# Side-chain swaps in a nanobody against a DUF4232 domain-containing protein

The target was a DUF4232 domain-containing protein from Micrococcaceae.

Target sequence: MQDQLGGGAAGSVYRTLRLTNTSEQTCTVEGYPGVSFVDAAGAQIGAPAAREDSAVVPLSVDPGSSVSAVLQQTNAQNYGEQCDLAPAAGLRVYPPGATDSIVLPQELPACSADSIVLMHVGPLQPAY

Starting nanobody binder, numbered sequentially along its chain: EVQLVESGGGLVQAGGSLRLSCVASGITDNNIYMAWYRQPPGNERDWVATILKDNTYYADSVKGRFTVSRDNAKNTLYLQMNSLEPEDTATYYCWDITRDIWGQGTLVTVSS

A model of the two together, with the target as the first chain:
Amino acid sequence: MQDQLGGGAAGSVYRTLRLTNTSEQTCTVEGYPGVSFVDAAGAQIGAPAAREDSAVVPLSVDPGSSVSAVLQQTNAQNYGEQCDLAPAAGLRVYPPGATDSIVLPQELPACSADSIVLMHVGPLQPAY
Amino acid sequence: EVQLVESGGGLVQAGGSLRLSCVASGITDNNIYMAWYRQPPGNERDWVATILKDNTYYADSVKGRFTVSRDNAKNTLYLQMNSLEPEDTATYYCWDITRDIWGQGTLVTVSS
Repeated sequence: MQDQLGGGAAGSVYRTLRLTNTSEQTCTVEGYPGVSFVDAAGAQIGAPAAREDSAVVPLSVDPGSSVSAVLQQTNAQNYGEQCDLAPAAGLRVYPPGATDSIVLPQELPACSADSIVLMHVGPLQPAY
Repeated sequence: EVQLVESGGGLVQAGGSLRLSCVASGITDNNIYMAWYRQPPGNERDWVATILKDNTYYADSVKGRFTVSRDNAKNTLYLQMNSLEPEDTATYYCWDITRDIWGQGTLVTVSS
């Protein structure tokens, strides 16, 4: 995952999730990655990222090539006690249609309360 | 297909040490998010330790006594257990969290 500078406005940080085709075959992907906080014990913390309402296009990804999605993360501490803070060990990312995940280390507080959505994710786009 | 096989369990006296191994076959990347869990007799599985890439995490009950590590070249996850107590008696399982695959477990018995 690559962070983009300038994404810290109003308690939010914007990051780029880059997914690279490490196989030997061209693949097609379409839609949104699934993104959630996970703790040290392997459990999901709280609600997954909500999908941003944006255009979705099918993408052809050659071996070694990448696609990306923008992830907006809000500061869990802004929500007070209703958040039920819990420490995250990382982000768990499911490419669209995948059953296996990718985990990115990221030690930030998250909200255990399912009613609070801390993250928003855009659809996969060509990587530039 | 990824398979996990634990080994290294056995009978040990309190204060002793053991090192558990979990050999993973079929893993070809560095997407590492693996844990040790243990199930004491008649109880639920409890989290013991996790390795996420280069980060390690431990349950409070084992901090300072247990060390989790990985040898990437051998695709092997280790749990070094020192200063063992009878309460550490359990079947120990490794879990590949990203793939949601568990090993068969290895029994550790700590006698007083």

All structures and effects on binding described here were computed, and none has been tested experimentally.

## Y33I

The Y33I mutant ranked lower than the starting design, which remained the reference. In the binder's CDR1, Y33 had rested against target V38, G42 and V103 and hydrogen-bonded to the backbone of target D39 and G42. Isoleucine instead met target P105 in a shifted pose. Despite some new contacts elsewhere, binder N31 lost its bonds to the backbone of target S101 and V103, suggesting that the ring had helped position the binder.

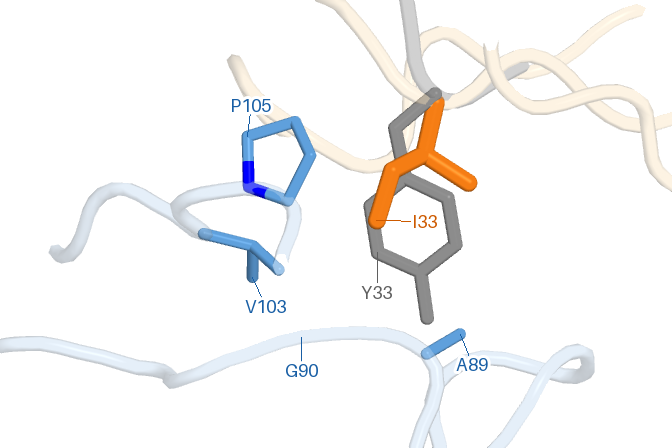
Y33I near target A89, G90, V103 and P105, with the old binder laid onto the new pose (old side chain gray, new one orange, target residues blue). Only one of the repeated predictions is pictured each time, with dashes for its possible hydrogen bonds; the text follows the consensus of the predictions, so the two can differ.

## K53M/T98V

Together, K53M and T98V were predicted to be helpful, and this mutant became the reference. In CDR2, methionine lay against target P105 as lysine had, an uncharged partner for a nonpolar ring. In CDR3, valine gave up threonine's contacts with target S101 but stayed against target V103, and its backbone hydrogen-bonded to target R92. Neither swap was tested alone, so the gain could not be assigned to either.

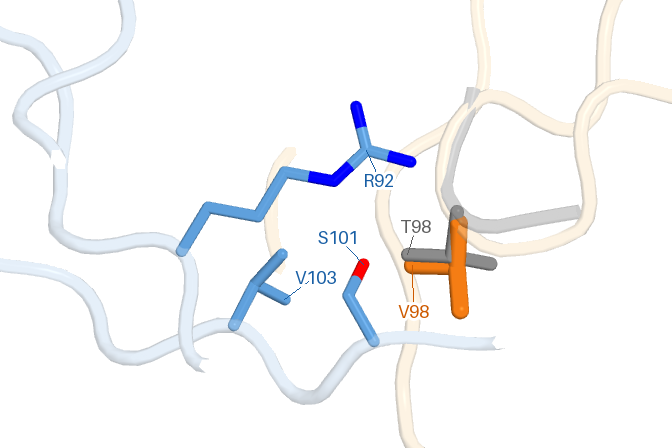
T98V with target R92, S101 and V103.

## V98N

V98N was expected to enhance affinity further, and the resulting K53M/T98N design became the reference. Asparagine left target R92 and V103 for target S101, hydrogen-bonding to this loop residue through both its backbone and its side chain. Binder R99 also came against target D100, while binder I97 lost its backbone bond to target R92. The short amide probably suited the polar serine better than valine could.

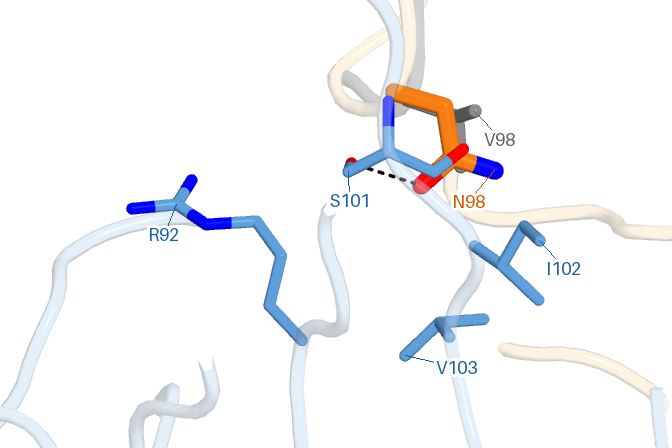
V98N beside target R92, S101, I102 and V103.

## N31R/Y33W

The CDR1 double mutant N31R/Y33W ranked far below the reference. Arginine still touched target I102 but lost asparagine's packing and hydrogen bond at target V103. Tryptophan kept target V38 and V103 and reached R92, at the expense of G42 and the bond to the D39 backbone. Binder W95 also left target G42. Either larger side chain could have disturbed the fit.

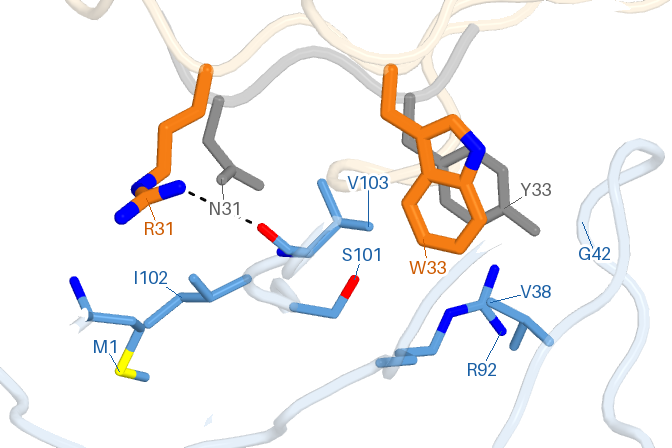
N31R and Y33W among target V38, G42, R92, I102 and V103.

## I32F/N98Q

Combining I32F with N98Q was predicted to be very harmful. Binder I32 had only grazed target V103, and phenylalanine found no lasting contact. Glutamine preserved the backbone-mediated bonds to target S101 but not asparagine's side-chain bond. Although binder Y33 gained a bond to the target V103 backbone, binder N31 came away from target I102 and V103. A displaced CDR1, an overlong amide or both may have been responsible.

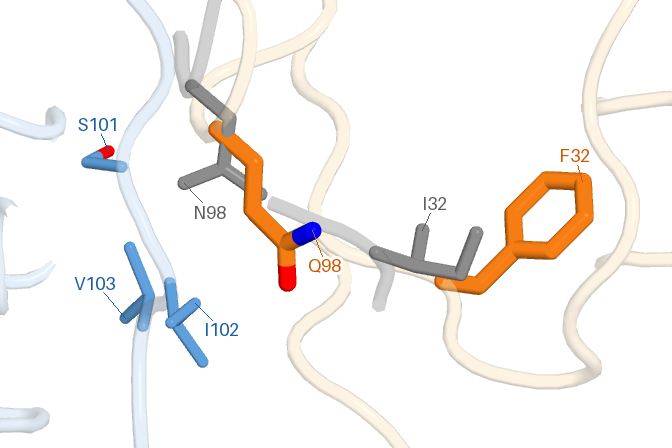
I32F and N98Q with target S101, I102 and V103.

## Y33I in K53M/T98N

Made in the current reference, Y33I was expected to reduce affinity sharply. Isoleucine retained only target V103, giving up V38, G42 and the bond to the D39 backbone, and binder N31 no longer leaned on target V103. A short, branched side chain apparently could not span the surface covered by the flat ring.

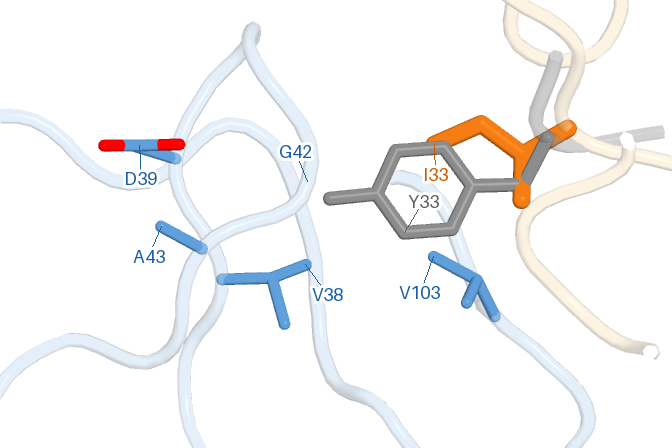
Y33I facing target V38, D39, G42 and V103.

## I97Y

The CDR3 swap I97Y ranked much lower than the reference. Tyrosine lay against target G42, as isoleucine had, and added a hydrogen bond to its backbone. However, binder Y33 lost contact with that glycine, and binder Y57 no longer pressed against target E107. The ring may have crowded its neighbours at a cost that the new bond could not repay.

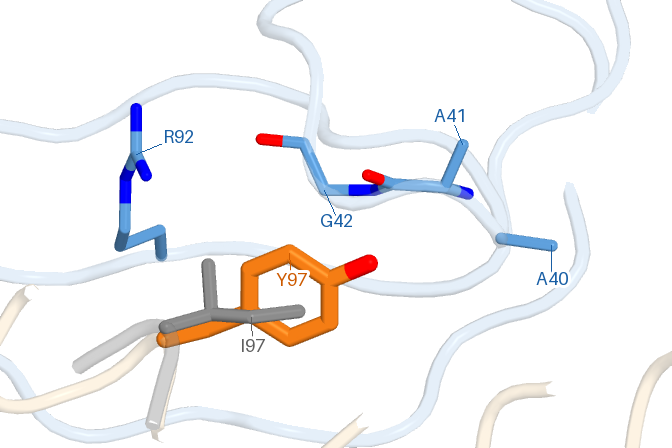
I97Y next to target A40, A41, G42 and R92.

## Y33L

A large drop in affinity was predicted for Y33L. Like isoleucine in this background, leucine reached only target V103, leaving V38, D39 and G42 behind. Binder N31 also lost its hold on target I102 and V103. Since differently branched aliphatic residues fared alike, hydrophobicity alone seemed insufficient at position 33.

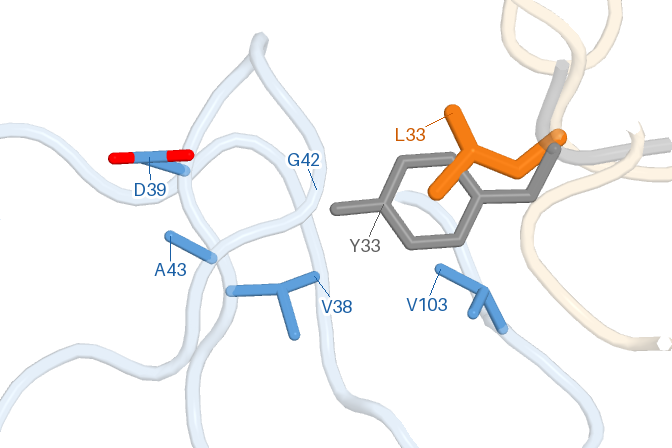
Y33L opposite target V38, D39, G42 and V103.

## L52F/I97L

L52F/I97L was predicted to be strongly harmful. In CDR2, phenylalanine kept leucine's contacts with target A89, V103 and P105 and added G90 and L104. Leucine at 97 stayed on target G42 and formed a backbone bond to target R92. Elsewhere, binder N31, Y33 and R99 lost their packing against target V103, G42 and D100, respectively. The local gains may have come at the expense of the wider fit, though neither swap could be singled out.

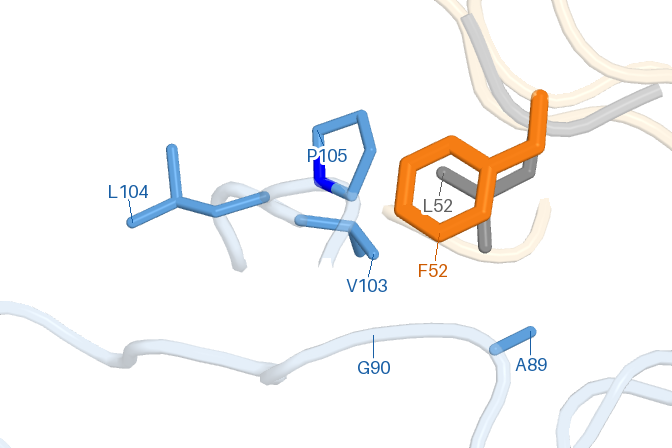
L52F with target A89, G90, V103, L104 and P105.

## I32G

The I32G mutant ranked far lower than the reference. The swap removed only a marginal contact with target V103, too little to explain the result directly. Yet neighbouring binder N31 lost its packing against target I102 and V103, along with its hydrogen bond. I32 probably supported the shape of CDR1, which a flexible glycine would do poorly.

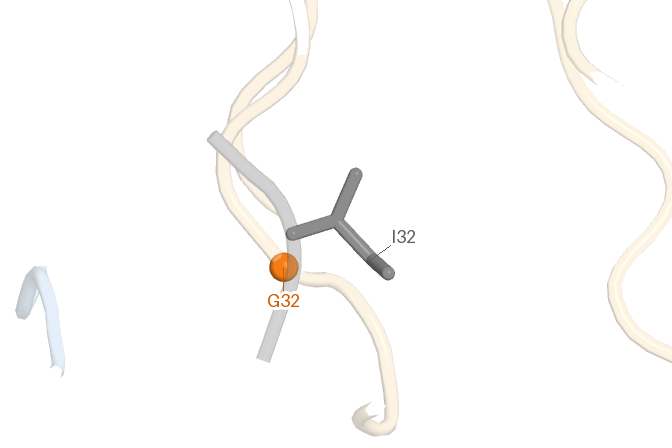
I32G, with no target residue close enough to be drawn.

## T50L/M53S

The CDR2 pair T50L/M53S was expected to reduce affinity greatly. In the reference, binder T50 sat against target A40 and hydrogen-bonded to its backbone, while binder M53 covered target P105. The mutant could not be placed reliably, so its contacts were unknown. Leucine lacks the hydroxyl needed for that bond and serine offers little nonpolar surface, and either change could have mattered.

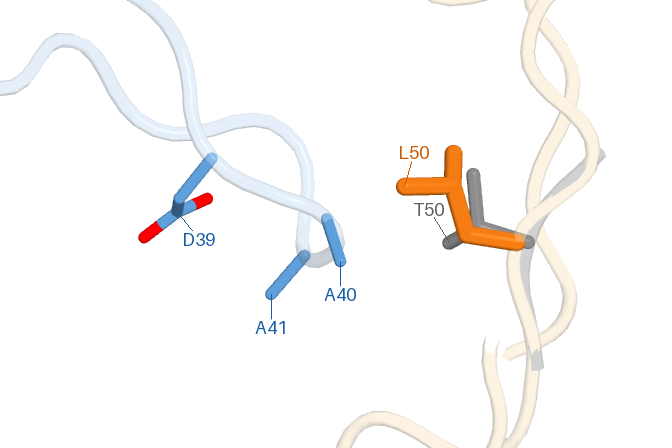
T50L near target D39, A40 and A41, with the mutant laid onto the earlier design's pose.

## Y33F

Y33F was predicted to be harmless, ranking about level with the reference, and was not carried forward. Phenylalanine stayed against target V38 and V103 but lost G42 and the bond to the D39 backbone. Set beside the isoleucine and leucine mutants, this suggested that the aromatic ring bridging the target's valines mattered more than the hydroxyl.

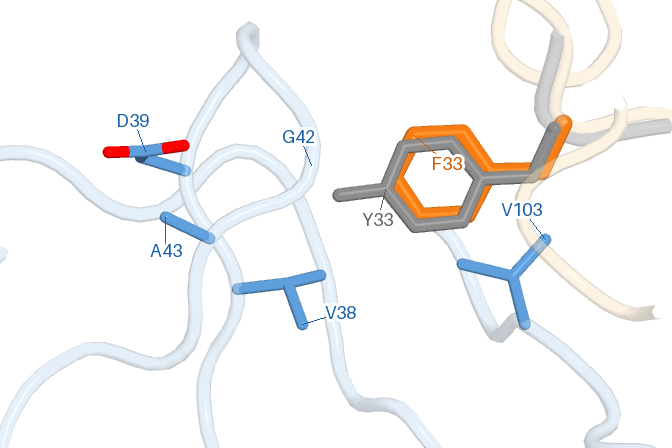
Y33F alongside target V38, D39, G42 and V103.

## T50S

With T50S, the binder ranked lower than the reference. Serine maintained the hydrogen bond to the backbone of target A40 but no longer nestled against that residue. The two side chains differ only by a methyl group, so threonine appeared to contribute a small nonpolar contact as well as its hydroxyl.

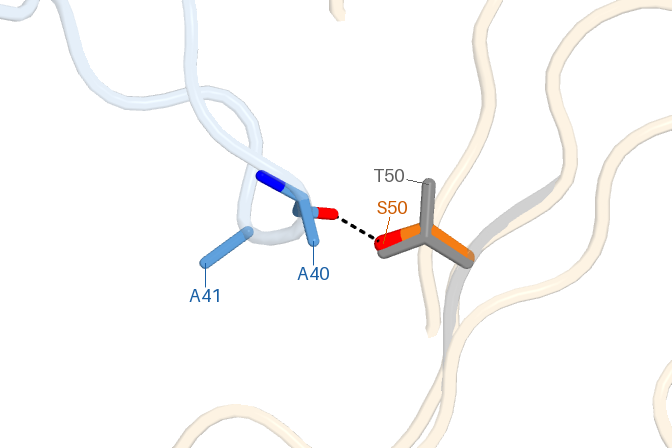
T50S beside target A40 and A41.

## T50L/N98L

The T50L/N98L mutant was expected to reduce affinity severely. Both swaps put leucine in place of a hydrogen-bonding side chain, one directed at the backbone of target A40 and the other at target S101. No dependable pose emerged. Both mutants containing T50L behaved this way, which cast suspicion on that swap without isolating it.

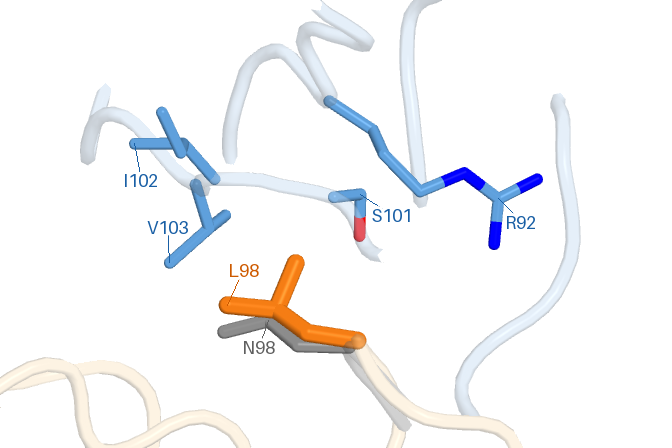
N98L near target R92, S101, I102 and V103, with the mutant laid onto the earlier design's pose.

## N98H

N98H fell far below the reference in rank. Histidine kept the backbone-to-backbone bond with target S101, while its side chain bonded to the backbone of target S101 and V103 and lay against I102 and V103. Binder N31 lost its own contacts with those last residues, and the bonds to the serine's side chain disappeared. The ring seemed to compete with N31 for the same stretch of strand.

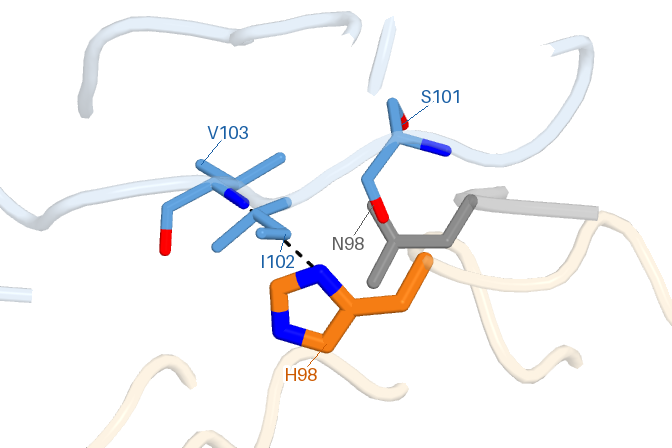
N98H with target S101, I102 and V103.

## Y33L/N98S

Pairing Y33L with N98S was predicted to be very harmful. Leucine again touched only target V103, and binder N31 again left target I102 and V103. Serine kept the backbone-mediated bonds to target S101 but lacked asparagine's side-chain bond and packing. Because Y33L alone had already ranked far lower, little could be concluded about serine at 98.

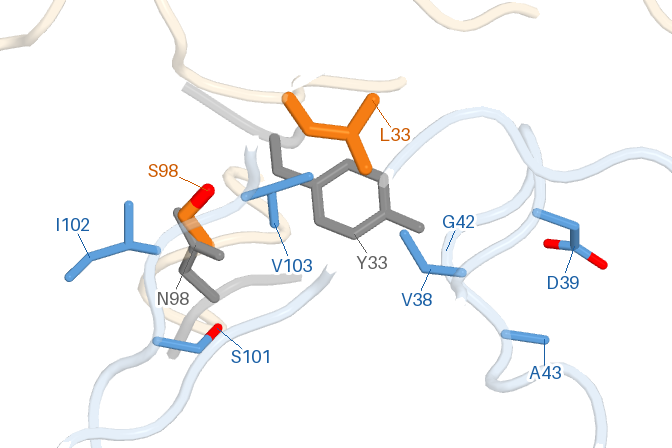
Y33L and N98S among target V38, D39, G42, S101 and V103.

## N31L

N31L was expected to reduce affinity substantially. Asparagine had lain along target I102 and V103 and hydrogen-bonded to the V103 backbone, whereas the mutant had no trustworthy pose from which to read contacts. Leucine is similar in size but its side chain cannot form that bond, so the polar amide probably mattered despite the hydrophobic neighbours.

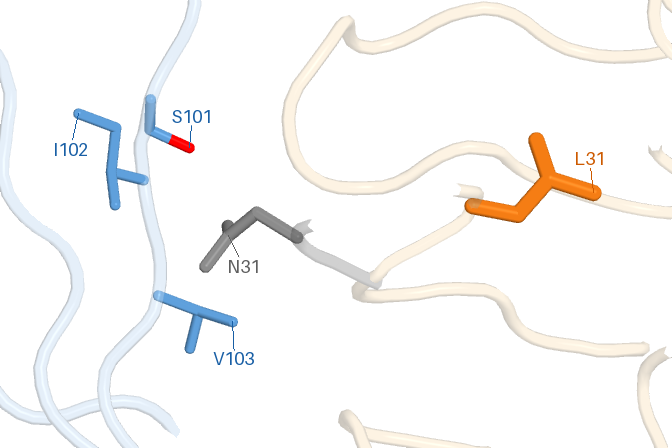
N31L near target S101, I102 and V103, with the mutant laid onto the earlier design's pose.

## I32P/Y57H

The I32P/Y57H mutant ranked much lower than the reference. In CDR2, Y57 had rested against target A40, A89 and E107 and hydrogen-bonded to E107, while binder I32 had hardly met the target. The mutant's placement was too uncertain to interpret. Proline may have distorted CDR1, or the shorter histidine may have fallen short of the glutamate.

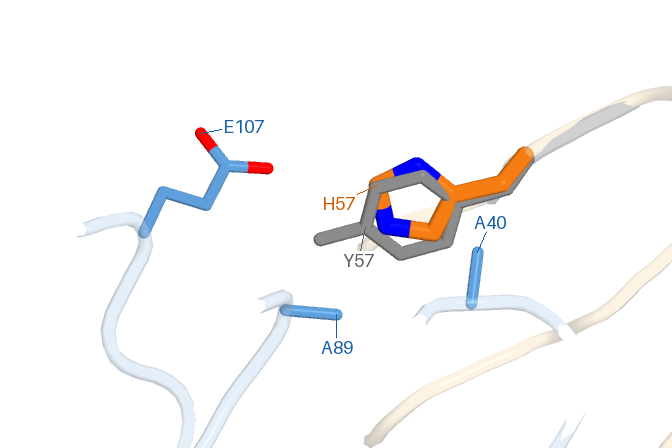
Y57H near target A40, A89 and E107, with the mutant laid onto the earlier design's pose.

## The resulting design

The best design overall was K53M/T98N, reached through K53M/T98V and then V98N. It ranked far higher than the starting nanobody, and its interface was predicted with confidence.

Final sequence: EVQLVESGGGLVQAGGSLRLSCVASGITDNNIYMAWYRQPPGNERDWVATILMDNTYYADSVKGRFTVSRDNAKNTLYLQMNSLEPEDTATYYCWDINRDIWGQGTLVTVSS

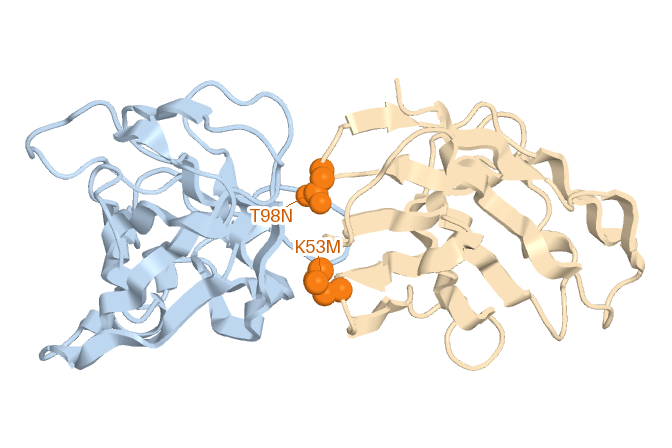
The whole final complex, with the target in pale blue, the binder in pale orange and the K53M and T98N side chains as orange spheres.

## What the target wants from a binder

Along the target's S101–V103 stretch, the predictions favored short amides at binder positions 31 and 98, bonding to the V103 backbone and to S101, respectively. They also favored tyrosine or phenylalanine at 33, spanning target V38 and V103, and isoleucine at 32, probably as support for CDR1.

At the target's A40–G42 loop, threonine was preferred at binder position 50 for its hydroxyl and methyl, and isoleucine over tyrosine at 97. Binder Y37, W47 and W95 also met this loop but were never varied. Binder L52 and M53 supplied nonpolar cover for target P105, and binder Y57 bonded to target E107, although these positions were changed only in pairs.

The predictions argued against aliphatic residues at binder position 33, leucine at 31, glycine at 32, serine and possibly leucine at 50, and bulky rings at 97 or 98. Above all, they favored keeping binder N31 seated against the target strand, since new contacts elsewhere did not make up for disturbing it.